# Reading a nanobody interface with a Thermotogales S4 domain protein

A loop tyrosine, touched by all three CDRs of the starting nanobody, marks this site on an RNA-binding S4 domain-containing protein from Thermotogales. Every structure and binding outcome here is computed, not measured.

Target: MRIDKFLKLSGLIKRRKVSQEMIKAKMVKRNGITLKAGSRISEGDVLEIEFYNKRLKIRVKNLDPKKPEYEVLEETRVWSDSP

Starting nanobody: QVQLVESGGGLVQPGGSLRLSCAASGSDFDISNMGWYRQAPGKQRELVAHISFNDYINYADSVKGRFTISRDNAKNTVYLQMNSLKPEDTAVYYCNERRRKRGAGGWYPEGRETSWGQGTQVTVSS

Co-folded model of the target and the binder:
Amino acid sequence: MRIDKFLKLSGLIKRRKVSQEMIKAKMVKRNGITLKAGSRISEGDVLEIEFYNKRLKIRVKNLDPKKPEYEVLEETRVWSDSP
Amino acid sequence: QVQLVESGGGLVQPGGSLRLSCAASGSDFDISNMGWYRQAPGKQRELVAHISFNDYINYADSVKGRFTISRDNAKNTVYLQMNSLKPEDTAVYYCNERRRKRGAGGWYPEGRETSWGQGTQVTVSS
């Protein structure tokens, strides 16, 4: 399954276009390596996803074509930017 | 260059409603964090509402339950629906955009860019 599709179908990202822009912005890694647009993921993969104010580390549980699932391994708060 | 244009301000009576809009251009809007700030005469600019690119929302305590922030990424626009307006809501309202600066290695936690609109006046008076 493509990473952008996984992010959208899993519910991690509400819109597929947002997931595509995040990947272009290098906000998604697997084992410390930035994923590209069109990267495919497998069950058991450990992903790091950068949100603005937090980072999630997840494991891919399954790649169900309609509702792929994940489990959260870590959630790390990152410093917010000064106003 | 990112440009932010606010609209929808005006004069309303207490208890009234307004909807502010902020149109962004030149932006990676889908991964930008948007906010509304306000500044009354002689006061510091303060946060009113914030919405992340993944729709995490935060409000100032003074506006919770009365104001609603939302975004329309297809129009590169963020909105502030203001209900039950009070005279203390009188201020210039500013749109703010923040986005992560990208580097060769990806994540760049110190590198963010910030843009401000020119503001729209909201006056709540009898």

Numbering runs sequentially along each chain, not by an antibody scheme. Residues belong to the nanobody unless marked as the target's.

## Design 1

Would the N54I, R98K, W107F variant bind more weakly or more strongly than the starting nanobody?

Prediction: Far more weakly, most likely. N54 in CDR2 hydrogen-bonds to the backbone of target L12. In CDR3, R98 meets target P83, and W107 bonds to the backbone of target K26. Isoleucine and phenylalanine side chains cannot make such bonds, but the variant has no reliable pose to confirm a cause.

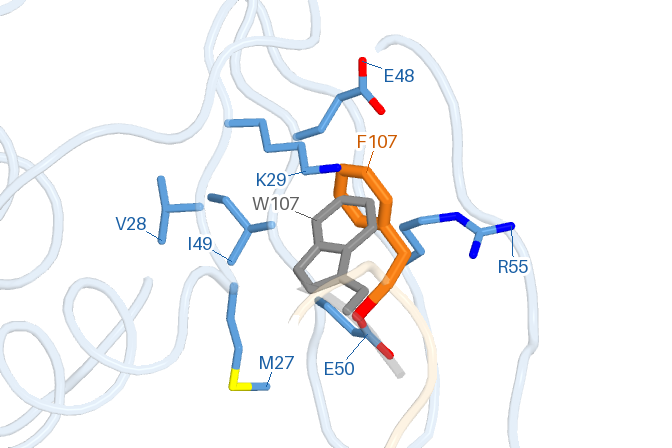
W107F near target M27, K29 and E50, with the old side chain gray, the new one orange and target residues blue. Dashes in these pictures mark polar contacts in a single prediction; only those that persist from model to model count as bonds in the text.

## Design 2

What is the binding consequence of R100H with R112L?

Prediction: Enhanced binding, making this the current lead. In CDR3, H100 keeps arginine's contacts with target M27 and E50. L112 trades a hydrogen bond to target Y52 and a salt bridge to target D81 for packing against target W79. That hydrophobic contact may help, though neither mutation is tested alone.

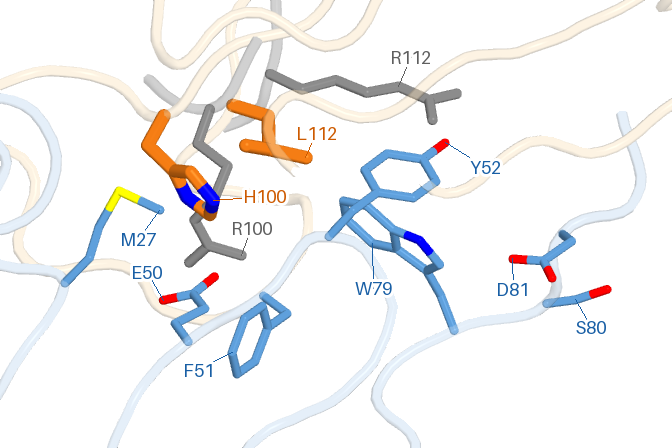
R100H and R112L near target M27, E50, Y52 and W79.

## Design 3

Does the R98Y, L112S variant bind more tightly or more loosely than the current lead?

Prediction: Far more loosely. R98 only grazes target Y52 and W79, while L112 rests on that tryptophan. Serine may be too small to cover the ring, or tyrosine may fit poorly; no dependable pose settles the matter.

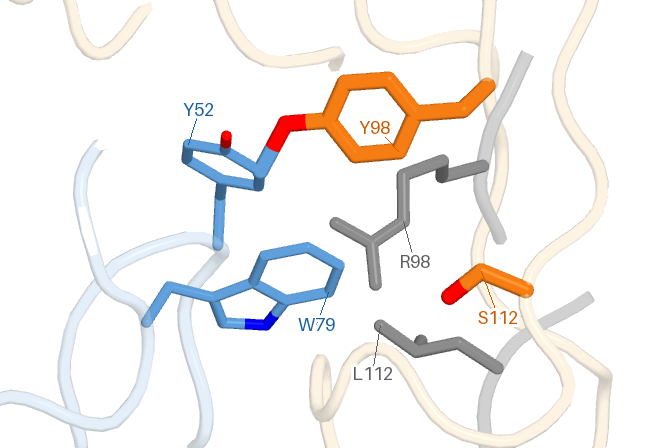
R98Y and L112S beside target Y52 and W79.

## Design 4

Are N33Y and N54E together harmful or helpful to the complex?

Prediction: Very harmful. N33 in CDR1 lies against target Y52, and N54 hydrogen-bonds to the backbone of target L12 and K14. The variant cannot be placed confidently. Tyrosine adds bulk and glutamate lacks asparagine's hydrogen-bond donor, so either could be responsible.

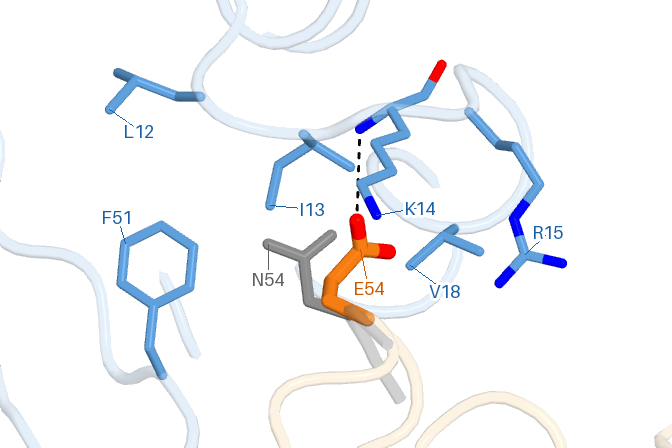
N54E beside target L12, I13, K14 and F51.

## Design 5

How should the Y56D, Y108H, L112R variant rank against the current lead?

Prediction: Far above it, and all three mutations carry forward. D56 in CDR2 brushes target K14, where tyrosine had no stable contact, perhaps adding charge attraction. H108 in CDR3 gives up packing on target V78, while the restored R112 lies against target W79 as leucine did. These modest changes do not explain so large a gain.

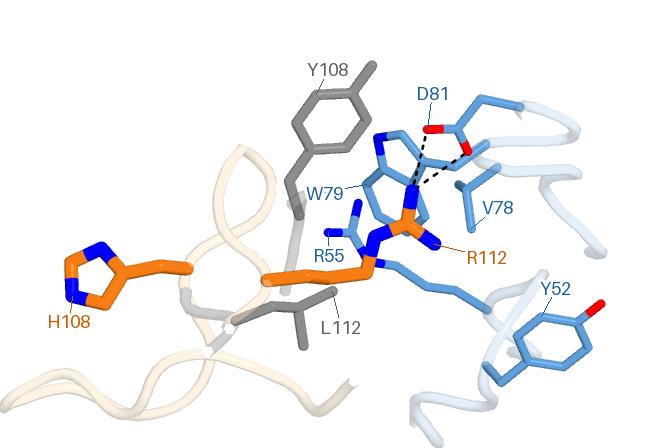
L112R and Y108H near target V78, W79 and D81.

## Design 6

Would F53W with W107V bind more weakly or more strongly than the current lead?

Prediction: Much more weakly, most likely. F53 in CDR2 sits among target V18, M22, M27, F51 and Y52, and W107 spans target M27, K29 and E48 through E50. No trustworthy pose emerges. Tryptophan may crowd the hydrophobic patch around F53, while valine offers less surface at 107.

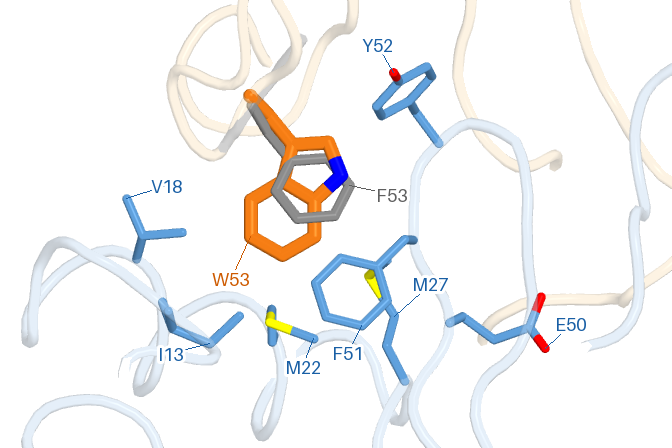
F53W among target V18, M22, M27 and F51.

## Design 7

What do N33I, G106S and W107Y do to binding?

Prediction: They greatly reduce it. I33 still meets target Y52, and S106 in CDR3 shifts a glancing contact from target K26 to K29. Y107 loses target E48 and I49, and F53 loses target V18. Thinner packing may outweigh a new salt bridge from R102 to target E21.

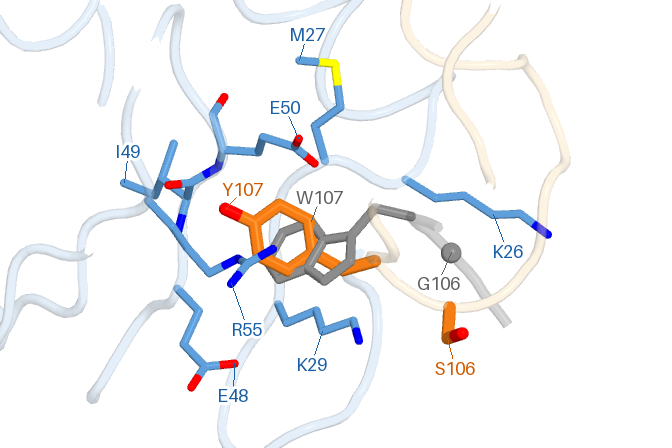
W107Y and G106S near target K26, M27, K29 and E50.

## Design 8

Does S52K with R102S hold the target more tightly or more loosely than the current lead?

Prediction: Much more loosely. S52 in CDR2 tucks against target Y52, and R102 in CDR3 touches target A25. A long, charged lysine may not fit where serine does, though the variant's placement is uncertain.

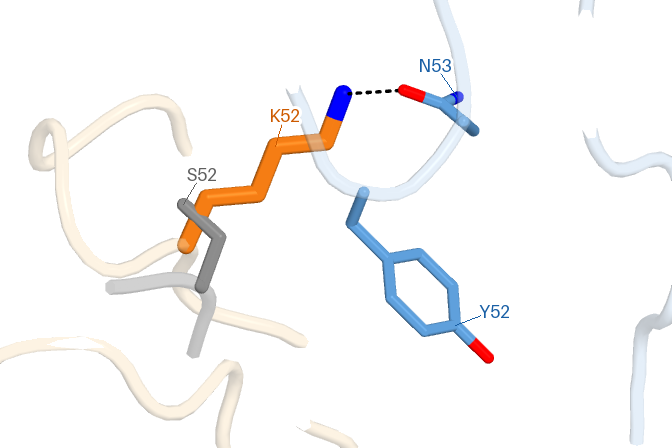
S52K beside target Y52 and N53.

## Design 9

Is I31Q with S52R harmful or helpful?

Prediction: Very harmful. I31 in CDR1 covers target E21, M22 and M27. Glutamine brings polarity to those methionines, and arginine again lengthens the side chain facing target Y52. Both are plausible costs, but there is no convincing pose to check.

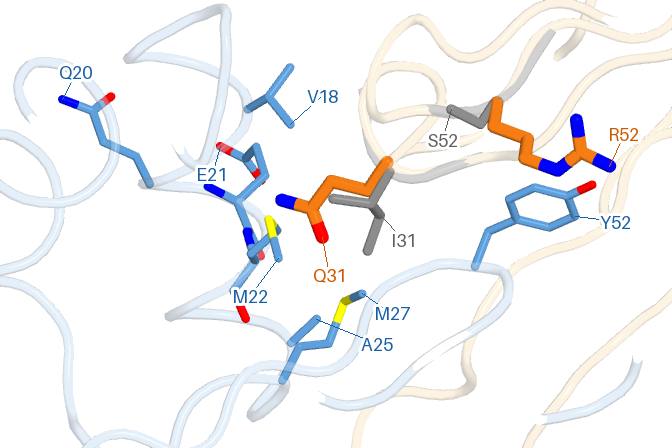
I31Q and S52R, laid onto the earlier design's pose, near target E21, M22, M27 and Y52.

## Design 10

Where does D30L with R102K rank against the current lead?

Prediction: About level, so the lead stays. L30 in CDR1 removes a negative charge near target E21 and packs against target K17 and E21. K102 loses the contact with target A25, while H100 gains one with target W79. These effects may cancel or simply be small.

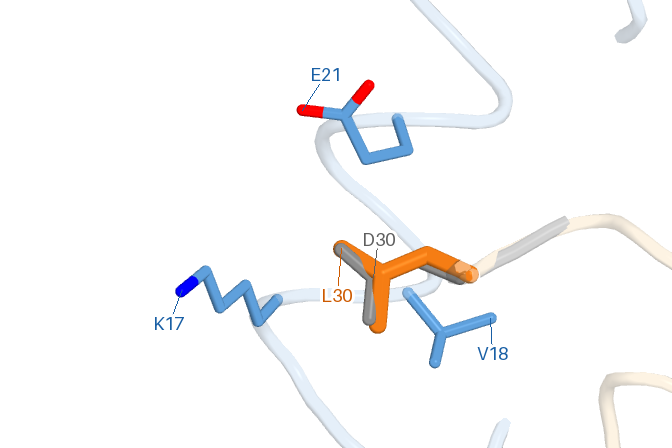
D30L beside target K17, V18 and E21.

## Design 11

Would S52G, F53W and R112Q weaken or strengthen the current lead's binding?

Prediction: Weaken it greatly, most likely. The replaced residues contact target Y52, the hydrophobic patch and target W79, respectively, and the variant finds no reliable pose. A second loss involving F53W suggests limited room in the patch without isolating that mutation.

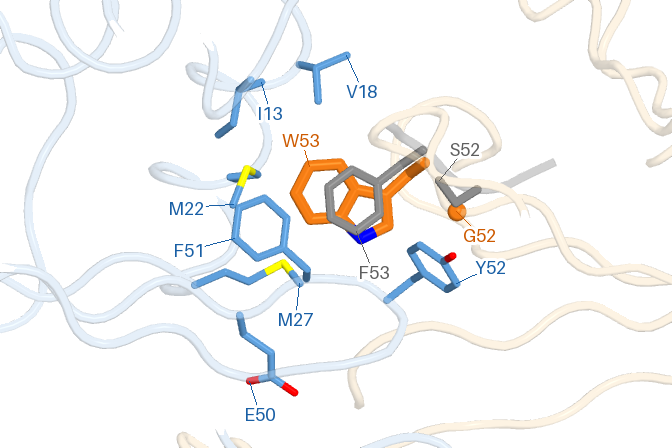
F53W and S52G near target M22, M27, F51 and Y52.

## Design 12

What is the binding consequence of I31P, H50F and F53Y?

Prediction: Greatly reduced binding. P31 loses isoleucine's packing, and F50 in CDR2 keeps target Y52 but loses target P83. Y53 hydrogen-bonds to the backbone of target E50 yet leaves target F51 and Y52. Gains elsewhere, including a salt bridge from D56 to target K14, apparently cannot replace the lost nonpolar contact.

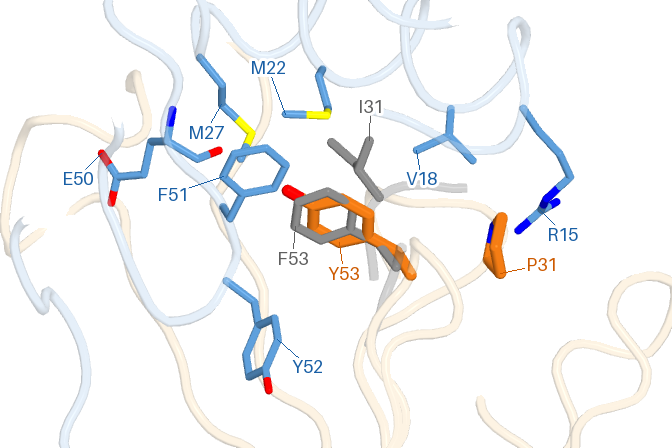
F53Y and I31P near target V18, M22, M27 and E50.

## Design 13

Does the H100N, W107N variant bind more tightly or more loosely than the current lead?

Prediction: More tightly, and it becomes the lead. Position 100 leaves target M27 and E50 to hydrogen-bond with target W79 and the backbone of target Y52. N107 surrenders tryptophan's broad packing and only skims target K29 and E50.

Salt bridges form from R102 to target E50 and from D30 to target K17, and R98 bonds to the backbone of target P83. This polar network seems to more than repay the lost tryptophan.

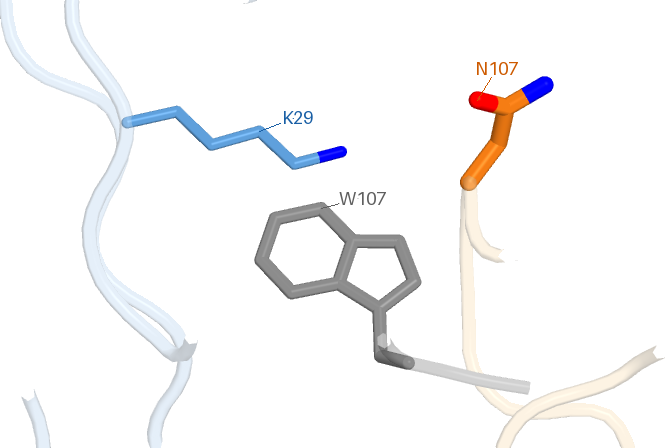
W107N near target K29, with the old binder laid onto the new pose.

## Design 14

Are N54R and H108N harmful or helpful to the complex?

Prediction: Very harmful. R54 keeps the backbone bond to target L12, loses the one to target K14 and brings positive charge near target K54. Position 108 moves a faint contact from target R55 to W79. The pose shifts, and H50 and F53 both leave target Y52, possibly because of arginine's size and charge.

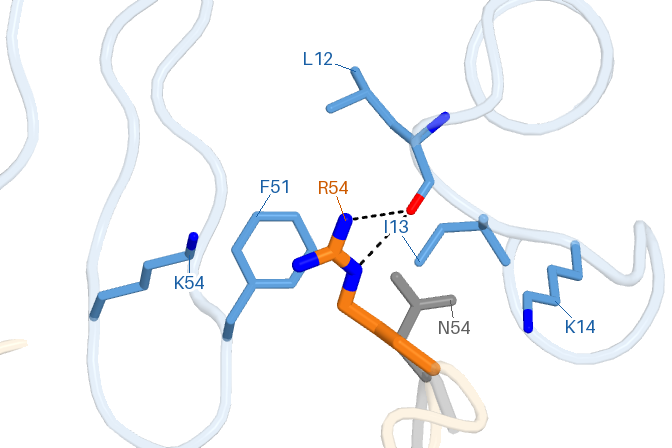
N54R near target L12, K14, F51 and K54.

## Design 15

How should N54I with R98N rank against the current lead?

Prediction: Far below it. I54 still touches target F51 but loses target I13 and the backbone bonds to target L12 and K14. The shorter N98 stays against target Y52 without bonding to target P83. Packing alone seems a poor substitute for these hydrogen bonds.

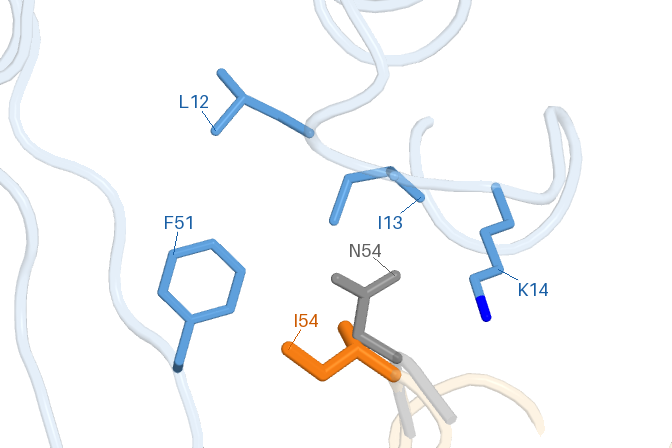
N54I beside target L12, I13, K14 and F51.

## Design 16

Would the D30N, N100S, R102Y variant bind more weakly or more strongly than the current lead?

Prediction: More weakly, most likely. N30 and Y102 still pack against the target but forfeit the salt bridges to its K17 and E50. S100 only grazes target W79, without asparagine's hydrogen bonds, and R98 loses its bond to target P83. Dismantling the polar network probably explains the decline.

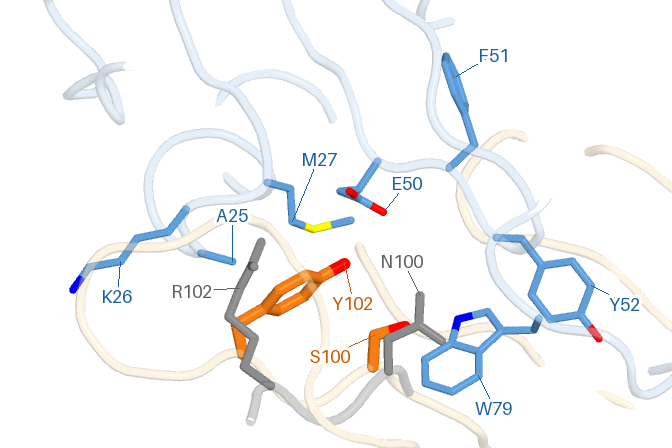
R102Y and N100S near target M27, E50, Y52 and W79.

## Design 17

What do D28E, H50I and F53Y do to binding?

Prediction: They sharply reduce it. D28 in CDR1 sits near target E21, and glutamate preserves that like charge. H50I removes a ring lying against target Y52 and P83, while F53Y adds a hydroxyl at the hydrophobic patch. Without a credible pose, the cause remains open.

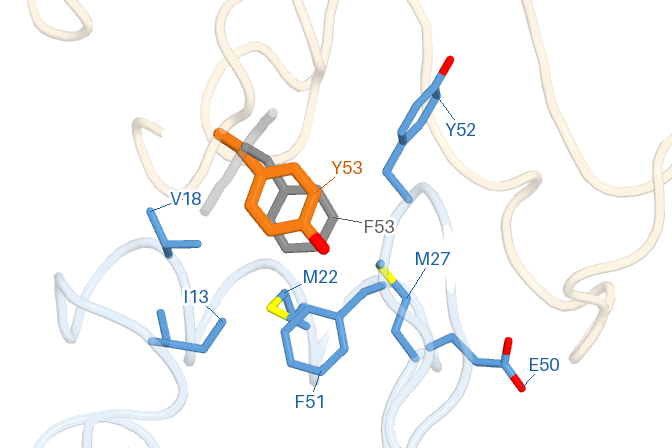
F53Y among target V18, M22, M27, F51 and Y52.

## What this target wants from a binder

Design 13 is the best overall and is predicted to bind far better than the start. It carries Y56D, R100N, W107N and Y108H.

Final nanobody: QVQLVESGGGLVQPGGSLRLSCAASGSDFDISNMGWYRQAPGKQRELVAHISFNDDINYADSVKGRFTISRDNAKNTVYLQMNSLKPEDTAVYYCNERRNKRGAGGNHPEGRETSWGQGTQVTVSS

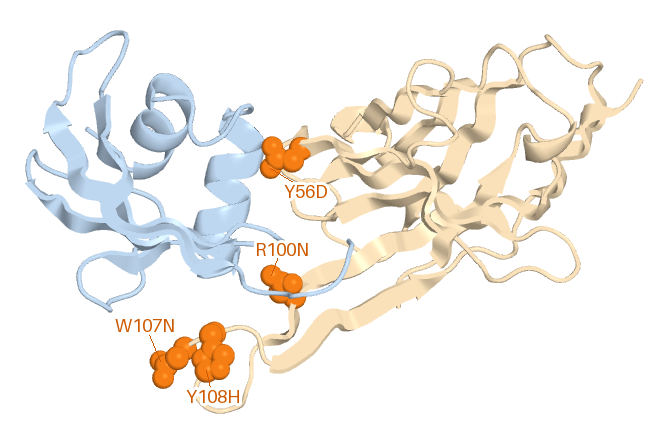
The final complex, with the target pale blue, the nanobody pale orange and side chains that differ from the start as orange spheres.

The predictions favor a nonpolar core, with F53 on target V18, M22, M27, F51 and Y52, and I31 alongside. They favor a compact amide at 54 for the backbone of target L12 and K14, and N33, H50 and a small S52 around target Y52.

In CDR3, they favor polar partners: N100 for target Y52 and W79, and arginines at 98, 102 and 112 reaching target P83, E50 and D81, respectively. W107 appears dispensable when N100 accompanies its replacement. Acidic D30 and D55 complement target K17 and R15.

The predictions disfavor designs that enlarge F53, replace N54 or I31, or put long basic side chains at 52. Every design changes several residues at once, so these preferences for single positions remain inferences.